Side-chain choices in a minibinder against an Actinomycetes DUF3097 domain-containing protein

The site on this DUF3097 domain-containing protein from Actinomycetes posed a mixed chemical problem. Its mostly helical surface set aromatic and aliphatic side chains among many carboxylates and a few basic groups, so a binder had to cover nonpolar surface without leaving the neighbouring charges short of water or partners. All structures here were modelled, and every effect on binding was a computed judgement of the modelled interface, not a measurement.

Target sequence: MQNAPARVARASRIWVEGTHDAELVEKVWGHDLRVEGIVVEPLHGVDDLAAAIRSFSPTPGRRLGILVDHLIEGTKEQRIVAEALAVPGAAGNVKIVGHPFIDIWQAVKPAKLGLKTWPAVPHGEDWKKGTLRRLGQPHATQEDVANAWKRILSRVDSYTDLDPALLGPVESLIDFLTEPGS

Starting minibinder, 94 residues: SREKRVLRNRRLYLYAKDFLREKGFGKEFIKVLEKYSGIDIDEEDFENNGYSEEIFEYDFDEFAELVIEEMKKNPKYAELLEKFKEFLKLFKKN

Backbone model:
């Protein structure tokens, strides 16, 4: 059974920022997550993480792991995390971890794409479109972004194609969601 | 469960294999693993996923300590040792 309804009702969750994040985690860890009964879901730019956690109603037997982009000390994301963890019932049943990348694309090792490094994109510029522009690729539309992601994801076959800075947070969430009592 | 523990070990062994191969410690990784597991590991088969899944029943944390001890035997690995310790911190249970 691959469809979400029964799993949503009973399974622990890993929430990620968006569709690309979910597709990457599912492609690489999907088998491991299926064995554990863990479902990956994108947040789709949710504005009120605390409200989403309240609606999910996590318990020791149905926990929630959240992977956020660019969780670096001194950022707005730390404040959002603190508010989310203050939700009644979240302590001990919700874990929020981050990776240092501005965008999940950067977790793919540049060498898999024939690159020495990911381009630097100035703060304030759309990171995905800015990256594609600097790579000399189509970057005008969301279709261009989607096509570029399909090409990038097609080059990812296993964990070894990803930066360890993503592997650590994902393992931390799996460990949390598979602890005794979860 | 035993299956879940073996799957976790498998992921960690593969992460460490990749890390150490990229750092030039691939042959030594295999030698330490052979000694720890008691399983003869052909380098070519191991690179081509021809290894026995039985290897992953052996505890990764204990294996990682043996790798650290191997690195300590030769001062030329001093920098690699520190990098490997930092790498292992990524996977420590809190």
């Amino acid at each position: 059974m691959q469809n979400a309804p029964a799993r949503v009702a009973r399974a622990s969750r890993i929430w990620v920022e968006g569709t690309h994040d979910a597709e990457l985690v599912e492609k690489v860890w999907g088998h491991d997550l299926r064995v554990e009964g863990i479902v990956v879901e994108p947040l789709h730019g949710v504005d009120d993480l605390a409200a989403a956690i309240r609606s999910f109603s996590p318990t020791p037997g149905r926990r929630l792991g959240i992977l956020v982009d660019h969780l670096i000390e001194g950022t707005k994301e730390q404040r959002i995390v603190a508010e989310a963890l203050a939700v009644p019932g979240a302590a001990g049943n919700v874990k929020i971890v981050g990776h240092p990348f501005i965008d999940i694309w950067q977790a793919v090792k540049p060498a898999k794409l024939g690159l020495k490094t990911w381009p630097a994109v100035p703060h304030g510029e759309d990171w995905k479109k800015g990256t594609l522009r600097r790579l000399g690729q189509p970057h005008a539309t969301q279709e261009d972004v989607a096509n570029a992601w399909k090409r990038i994801l097609s080059r990812v076959d296993s964990y070894t194609d990803l930066d360890p800075a993503l592997l650590g947070p994902v393992e931390s969430l799996i460990d949390f969601l598979t602890e005794p009592g979860s | 469960s035993r299956e879940k523990r073996v799957l976790r070990n498998r992921r960690l062994y593969l992460y460490a294999k990749d890390f150490l191969r990229e750092k030039g410690f691939g042959k030594e990784f295999i030698k330490v693993l052979e000694k720890y597991s008691g399983i003869d590991i052909d380098e070519e088969d191991f690179e081509n996923n021809g290894y026995s899944e039985e290897i992953f029943e052996y505890d990764f944390d204990e294996f990682a300590e043996l790798v650290i001890e191997e690195m300590k035997k030769n001062p030329k690995y001093a920098e690699l040792l520190e990098k490997f310790k930092e790498f292992l911190k990524l996977f420590k249970k809190n």

The binder met the target mainly through helix 1, with support from helix 5. Each mutant was made from the parent, meaning the best design up to that point, and compared with it.

The first mutant carried L14I, at a helix 1 leucine that lay against target Y159. The substitution was predicted to stabilize the complex, and this mutant became the parent. I14 still rested on Y159, while binder K4 came near the like charge of target R10. The β-branched side chain may have fitted the ring better, although the contacts showed no clear reason for the gain.

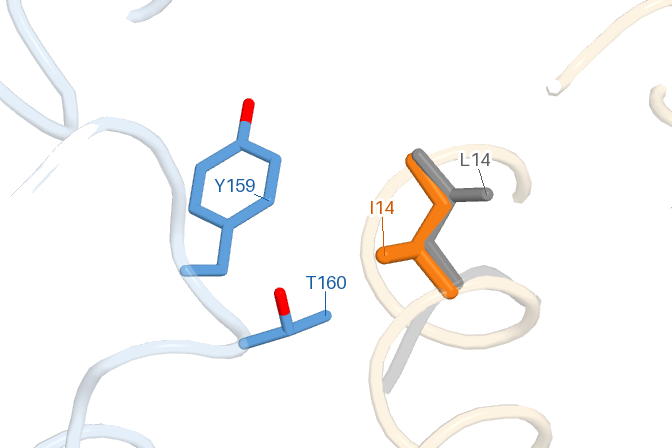
Binder L14I beside target Y159 and T160, with the old side chain gray, the new one orange and target residues blue. Each close-up shows one of several predicted models, with close polar atoms joined by dashes; the text counts only contacts that most of the models share.

D18R reversed the charge of a helix 1 aspartate that formed a salt bridge with target K109 and touched target T160. The prediction was a large destabilization, and the mutant could not be placed reliably on the target. Arginine probably turned an attraction to K109 into a repulsion, while also adding bulk.

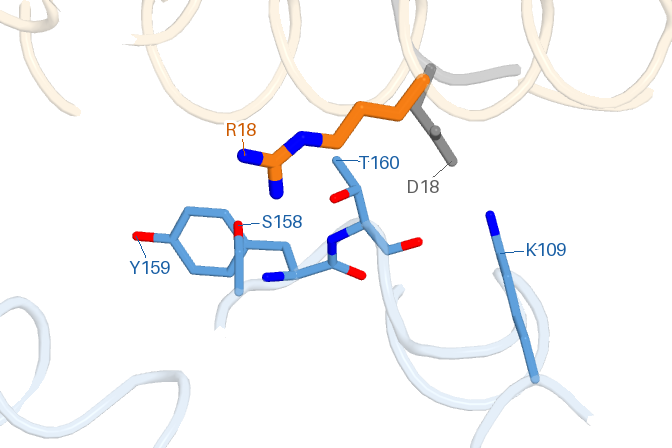
Binder D18R laid onto the parent's pose, with target K109, S158, Y159 and T160.

Y51L replaced a binder loop tyrosine that had no steady contact with the target. It was predicted to destabilize the complex strongly. L51 made no steady contact either, so the interface did not explain the result; an effect on the binder's own structure was one possibility.

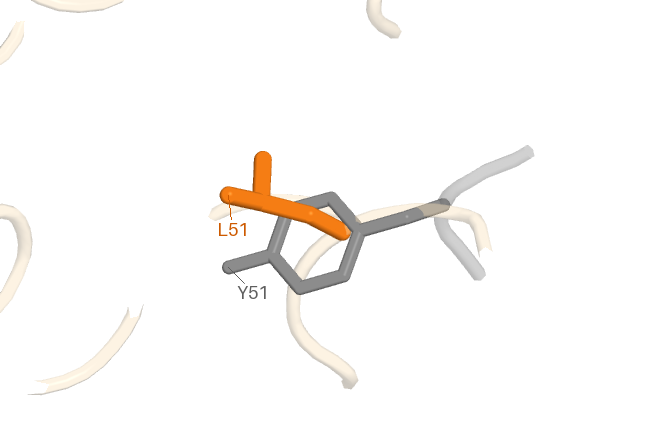
Binder Y51L, with no target residue near enough to draw.

In L7K, lysine replaced a helix 1 leucine that leaned on target D32 and V35. The modelled complex was less stable, so leucine stayed. K7 kept the V35 contact but formed no salt bridge with D32. Binder I14 and F87 lost their packing against target Y159 and P164, respectively, while binder K4 and F19 picked up target V35 and P164. Position 7 seemed to gain more from nonpolar packing than from a positive charge, despite the acid beside it.

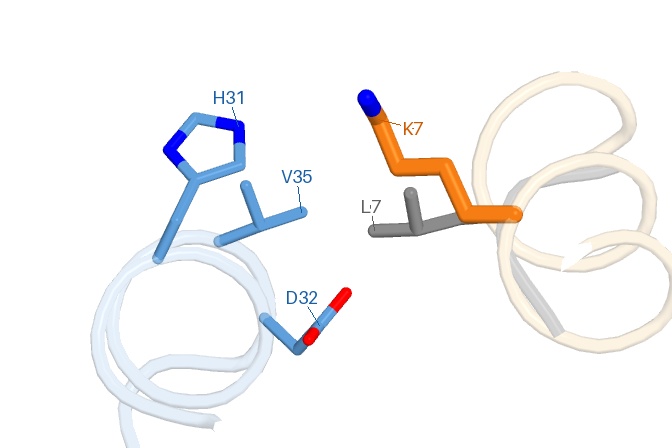
Binder L7K with target H31, D32 and V35.

The next mutant combined K4R, I14L and A78K. Binder K4 had formed a salt bridge with target E36 near target R10, I14 had touched target Y159, and A78 in helix 5 had no steady partner. Together they were predicted to destabilize the complex greatly. R4 left E36 to hydrogen-bond with the backbone of target T178. L14 touched Y159 and made a backbone hydrogen bond to it, but binder R11 lost its packing there. Losing the E36 pair and undoing L14I could both have contributed.

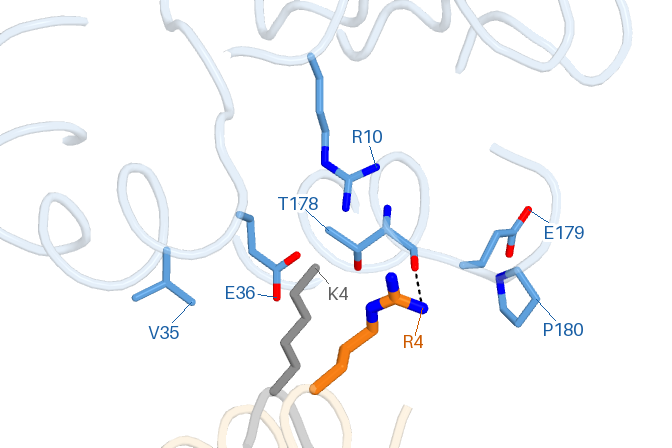
Binder K4R with target R10, V35, E36, T178, E179 and P180.

K17Y, E43V and F60P came together, in binder helices 1, 3 and 4, at positions that had no steady contact with the target. This set was predicted to stabilize the complex, and all three were carried forward with I14 as the new parent. None of the new side chains engaged the target steadily. Elsewhere, binder K4 gained packing against target V35, and binder K93 eased away from target D175. The benefit was presumably indirect and could not be assigned to any one substitution.

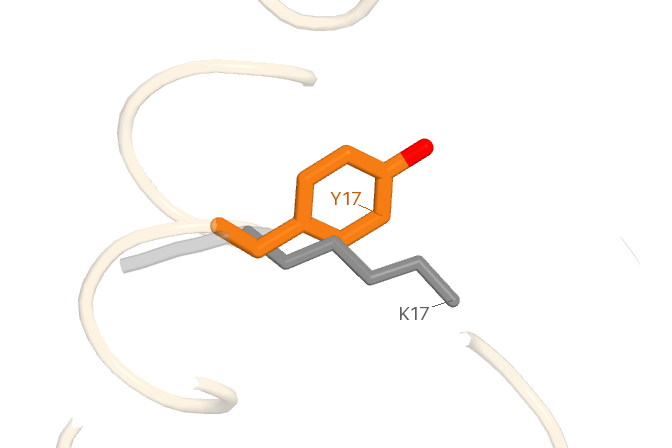
Binder K17Y, with no target residue within drawing range.

Another mutant joined E22D, Y51L and K93P. E22 in helix 1 had paired with target K109, while in the binder's loops Y51 had no steady partner and K93 only grazed target D175. Predicted stability was essentially unchanged, and the parent was kept. D22 preserved the salt bridge, P93 settled against target S172, and binder L7 lost its contact with target D32. A shorter acid apparently sufficed at position 22. The earlier penalty for Y51L did not show in this setting.

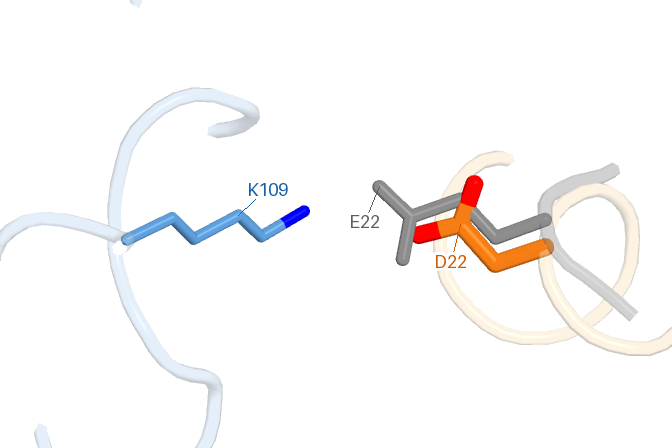
Binder E22D with target K109.

L12K put a positive charge at a helix 1 position where leucine had lain against target E171. It was predicted neither to stabilize nor to destabilize the complex appreciably, and was not retained. K12 touched E171 without forming a salt bridge, suggesting that its methylene chain simply stood in for leucine.

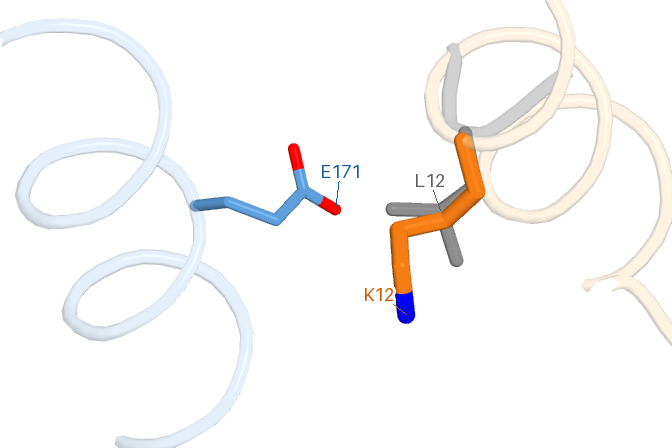
Binder L12K with target E171.

Y51L, F56V and Y58H altered three aromatic loop residues of the binder, none in steady contact with the target. The computed stability stayed about level, leaving the parent in place. The replacements also stayed out of the interface. Y51L had now been tolerated in two combinations, so its cost probably depended on the surrounding sequence.

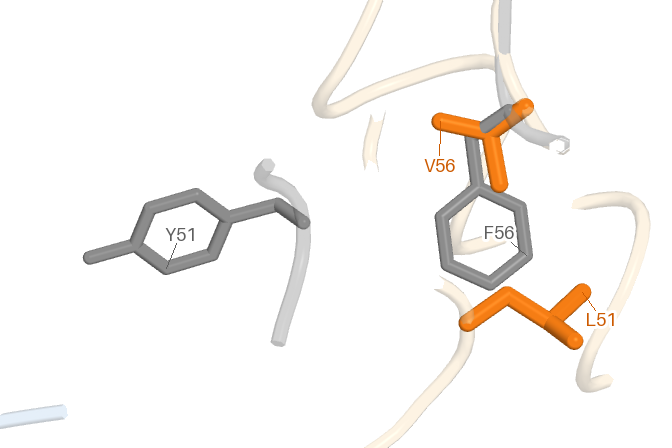
Binder Y51L and F56V, with the parent laid onto the mutant's pose and no target residue close enough to draw.

L7T, I14S and Y15K all fell on helix 1. L7 had touched target H31, D32 and V35, and I14 had touched target Y159. Y15 had hydrogen-bonded to target W29 and E171 while lying against target Y159, L167 and E171. Severe destabilization was predicted, with no dependable binding arrangement. The set likely removed too much nonpolar surface along with the tyrosine's hydrogen bonds, though the individual costs were not separable.

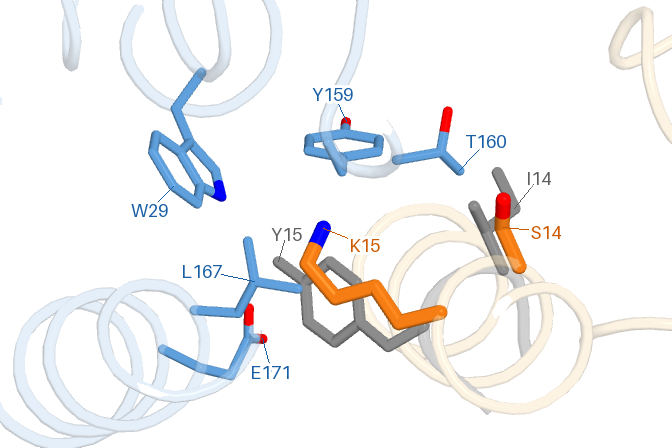
Binder Y15K and I14S laid onto the parent's pose, with target W29, Y159, T160, L167 and E171.

L7D, L12Y and F91Y involved both contacting helices. L7 had covered target H31, D32 and V35, L12 had touched target E171, and F91 in helix 5 had rested on target L167, G168 and E171. The combination was predicted to destabilize the complex heavily, and its docking was too uncertain to read contacts from. Aspartate beside target D32 could have been repelled, and the tyrosines could have crowded the region around E171.

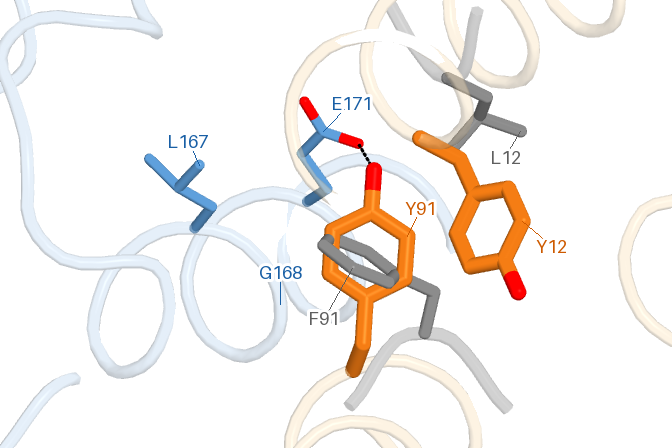
Binder F91Y and L12Y with target L167, G168 and E171.

K93P was then made alone, at the lysine near the binder's C terminus that brushed target D175. The predicted effect was neutral, and the parent remained. P93 again met target S172, which suggested that trading one peripheral contact for another mattered little.

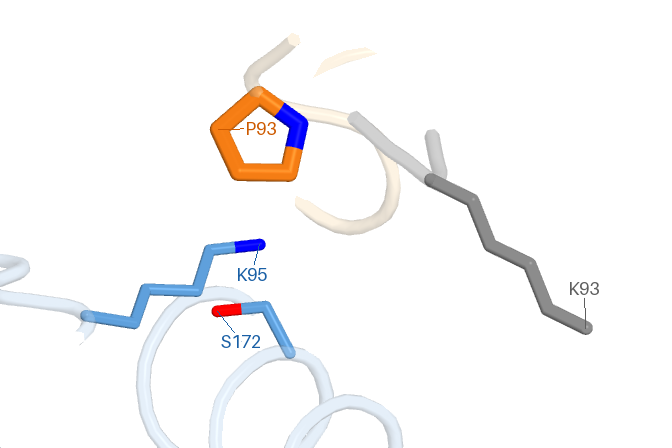
Binder K93P with target K95 and S172, the parent laid onto the mutant's pose.

K23E reversed a helix 1 charge that had no steady partner on the target. The complex was predicted to be about as stable as before, and the substitution was not kept. E23 found no partner either, so charge probably counted for little here.

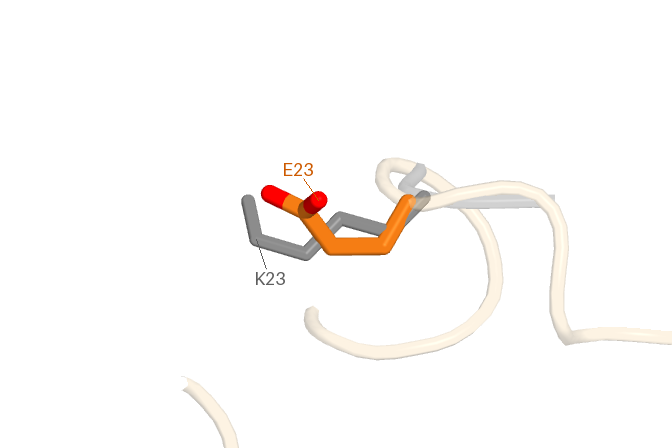
Binder K23E, with no target residue nearby to draw.

L7I, I14L and Y15L placed aliphatic residues where binder L7 had met target H31, D32 and V35, I14 had met target Y159, and Y15 had spanned target W29, Y159, L167 and E171. They were predicted to destabilize the complex sharply, and no trustworthy placement emerged. Hydrophobicity alone was apparently insufficient. Leucine could not supply the ring or hydroxyl of Y15, although the altered branching at positions 7 and 14 may also have hurt.

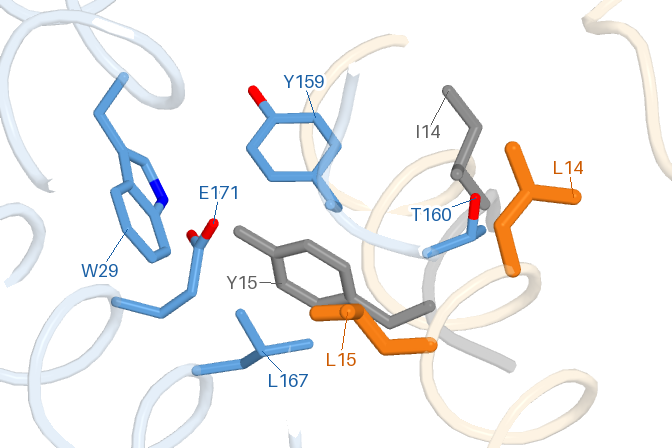
Binder Y15L and I14L with target W29, Y159, T160, L167 and E171.

L12N exchanged the binder leucine beside target E171 for a short amide. A large loss of stability was predicted, and the binder's position became uncertain. Since lysine had been tolerated, the likely requirement was aliphatic length or good helix propensity, both of which leucine and lysine offer and asparagine lacks.

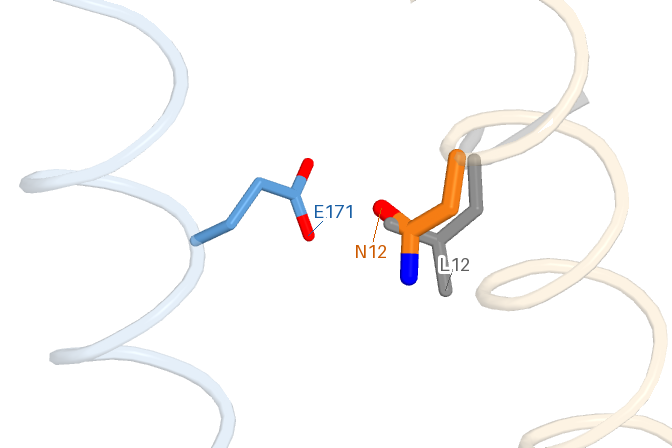
Binder L12N with target E171.

Y15N changed only the binder tyrosine that hydrogen-bonded to target W29 and E171 and nestled against target Y159 and L167. This was predicted to destabilize the complex greatly, leaving no reliable bound model. Asparagine can form hydrogen bonds, but it was probably too short to reach the same partners or fill the ring's space.

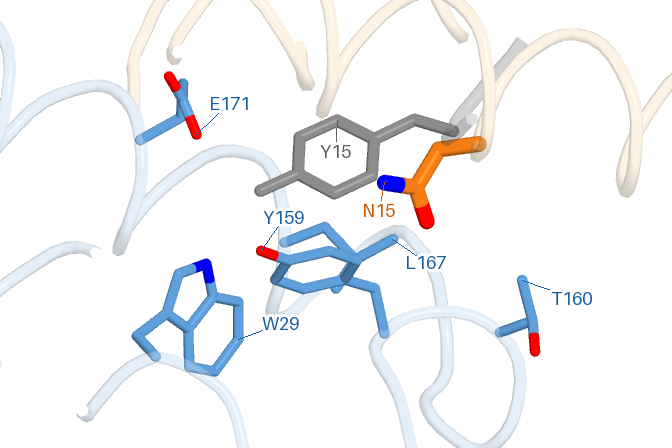
Binder Y15N laid onto the parent's pose, with target W29, Y159, T160, L167 and E171.

E3R, I14H and D18H were combined along helix 1, where E3 had formed a salt bridge with target R7, I14 had touched target Y159, and D18 had paired with target K109 beside target T160. The modelled complex was much less stable. R3 had no steady contact, both histidines lay against Y159, and H18 also touched T160. Binder R8 and R11 gained packing on target D175 and E171, while binder K4 and L7 lost it on target V35 and H31. The two missing salt bridges were a plausible cause, though a more polar residue at position 14 may have contributed.

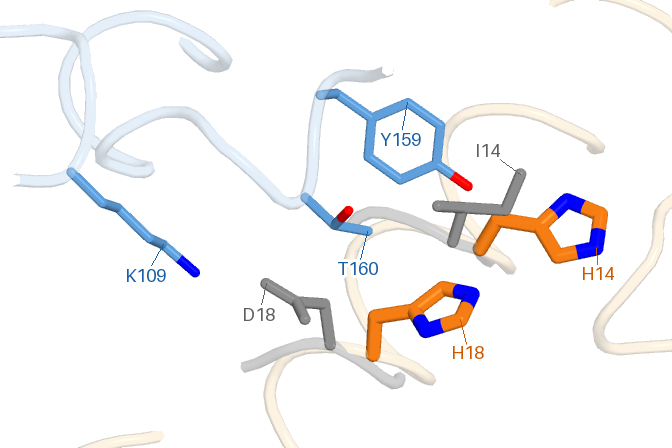
Binder D18H and I14H with target K109, Y159 and T160.

The best design overall was the parent carrying L14I, K17Y, E43V and F60P. Its complex was predicted to be far more stable than the starting one, and its interface was modelled with confidence.

Final sequence: SREKRVLRNRRLYIYAYDFLREKGFGKEFIKVLEKYSGIDIDVEDFENNGYSEEIFEYDPDEFAELVIEEMKKNPKYAELLEKFKEFLKLFKKN

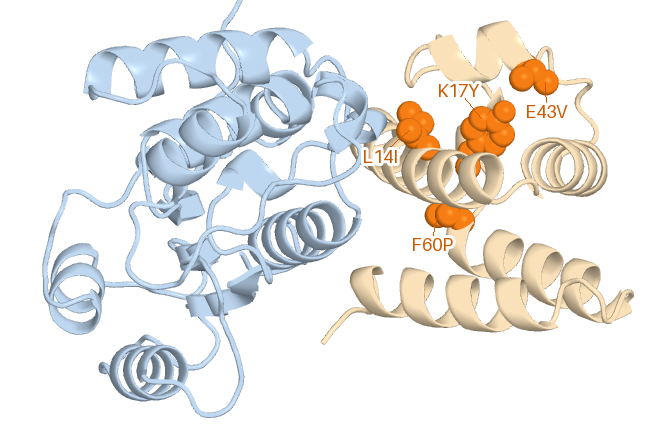
The whole final complex, with the target pale blue, the binder pale orange and the side chains that differ from the start as orange spheres.

The predictions favored a helix 1 with a well-fitted nonpolar middle. That meant tyrosine at binder position 15, reaching target W29 and E171 across Y159 and L167, isoleucine at 14 against target Y159, and leucine at 7 against target H31, D32 and V35. Position 12 accepted leucine or lysine. In helix 5, binder F87, L90 and F91 covered target P164, L167 and G168, although none was changed alone.

Around that middle, the favored design matched charges locally. Binder E3 paired with target R7, and binder D18 and E22 with target K109, with aspartate also tolerated at 22. Binder K4, R8 and R11 met the target's acids at E36, D175 and the D32 and E171 pair, respectively. The predictions argued against arginine at 18, lysine at 7, asparagine at 12 and every replacement tried for Y15. Positions away from the interface were often permissive, but they could shift predicted stability either way and needed checking in each new parent.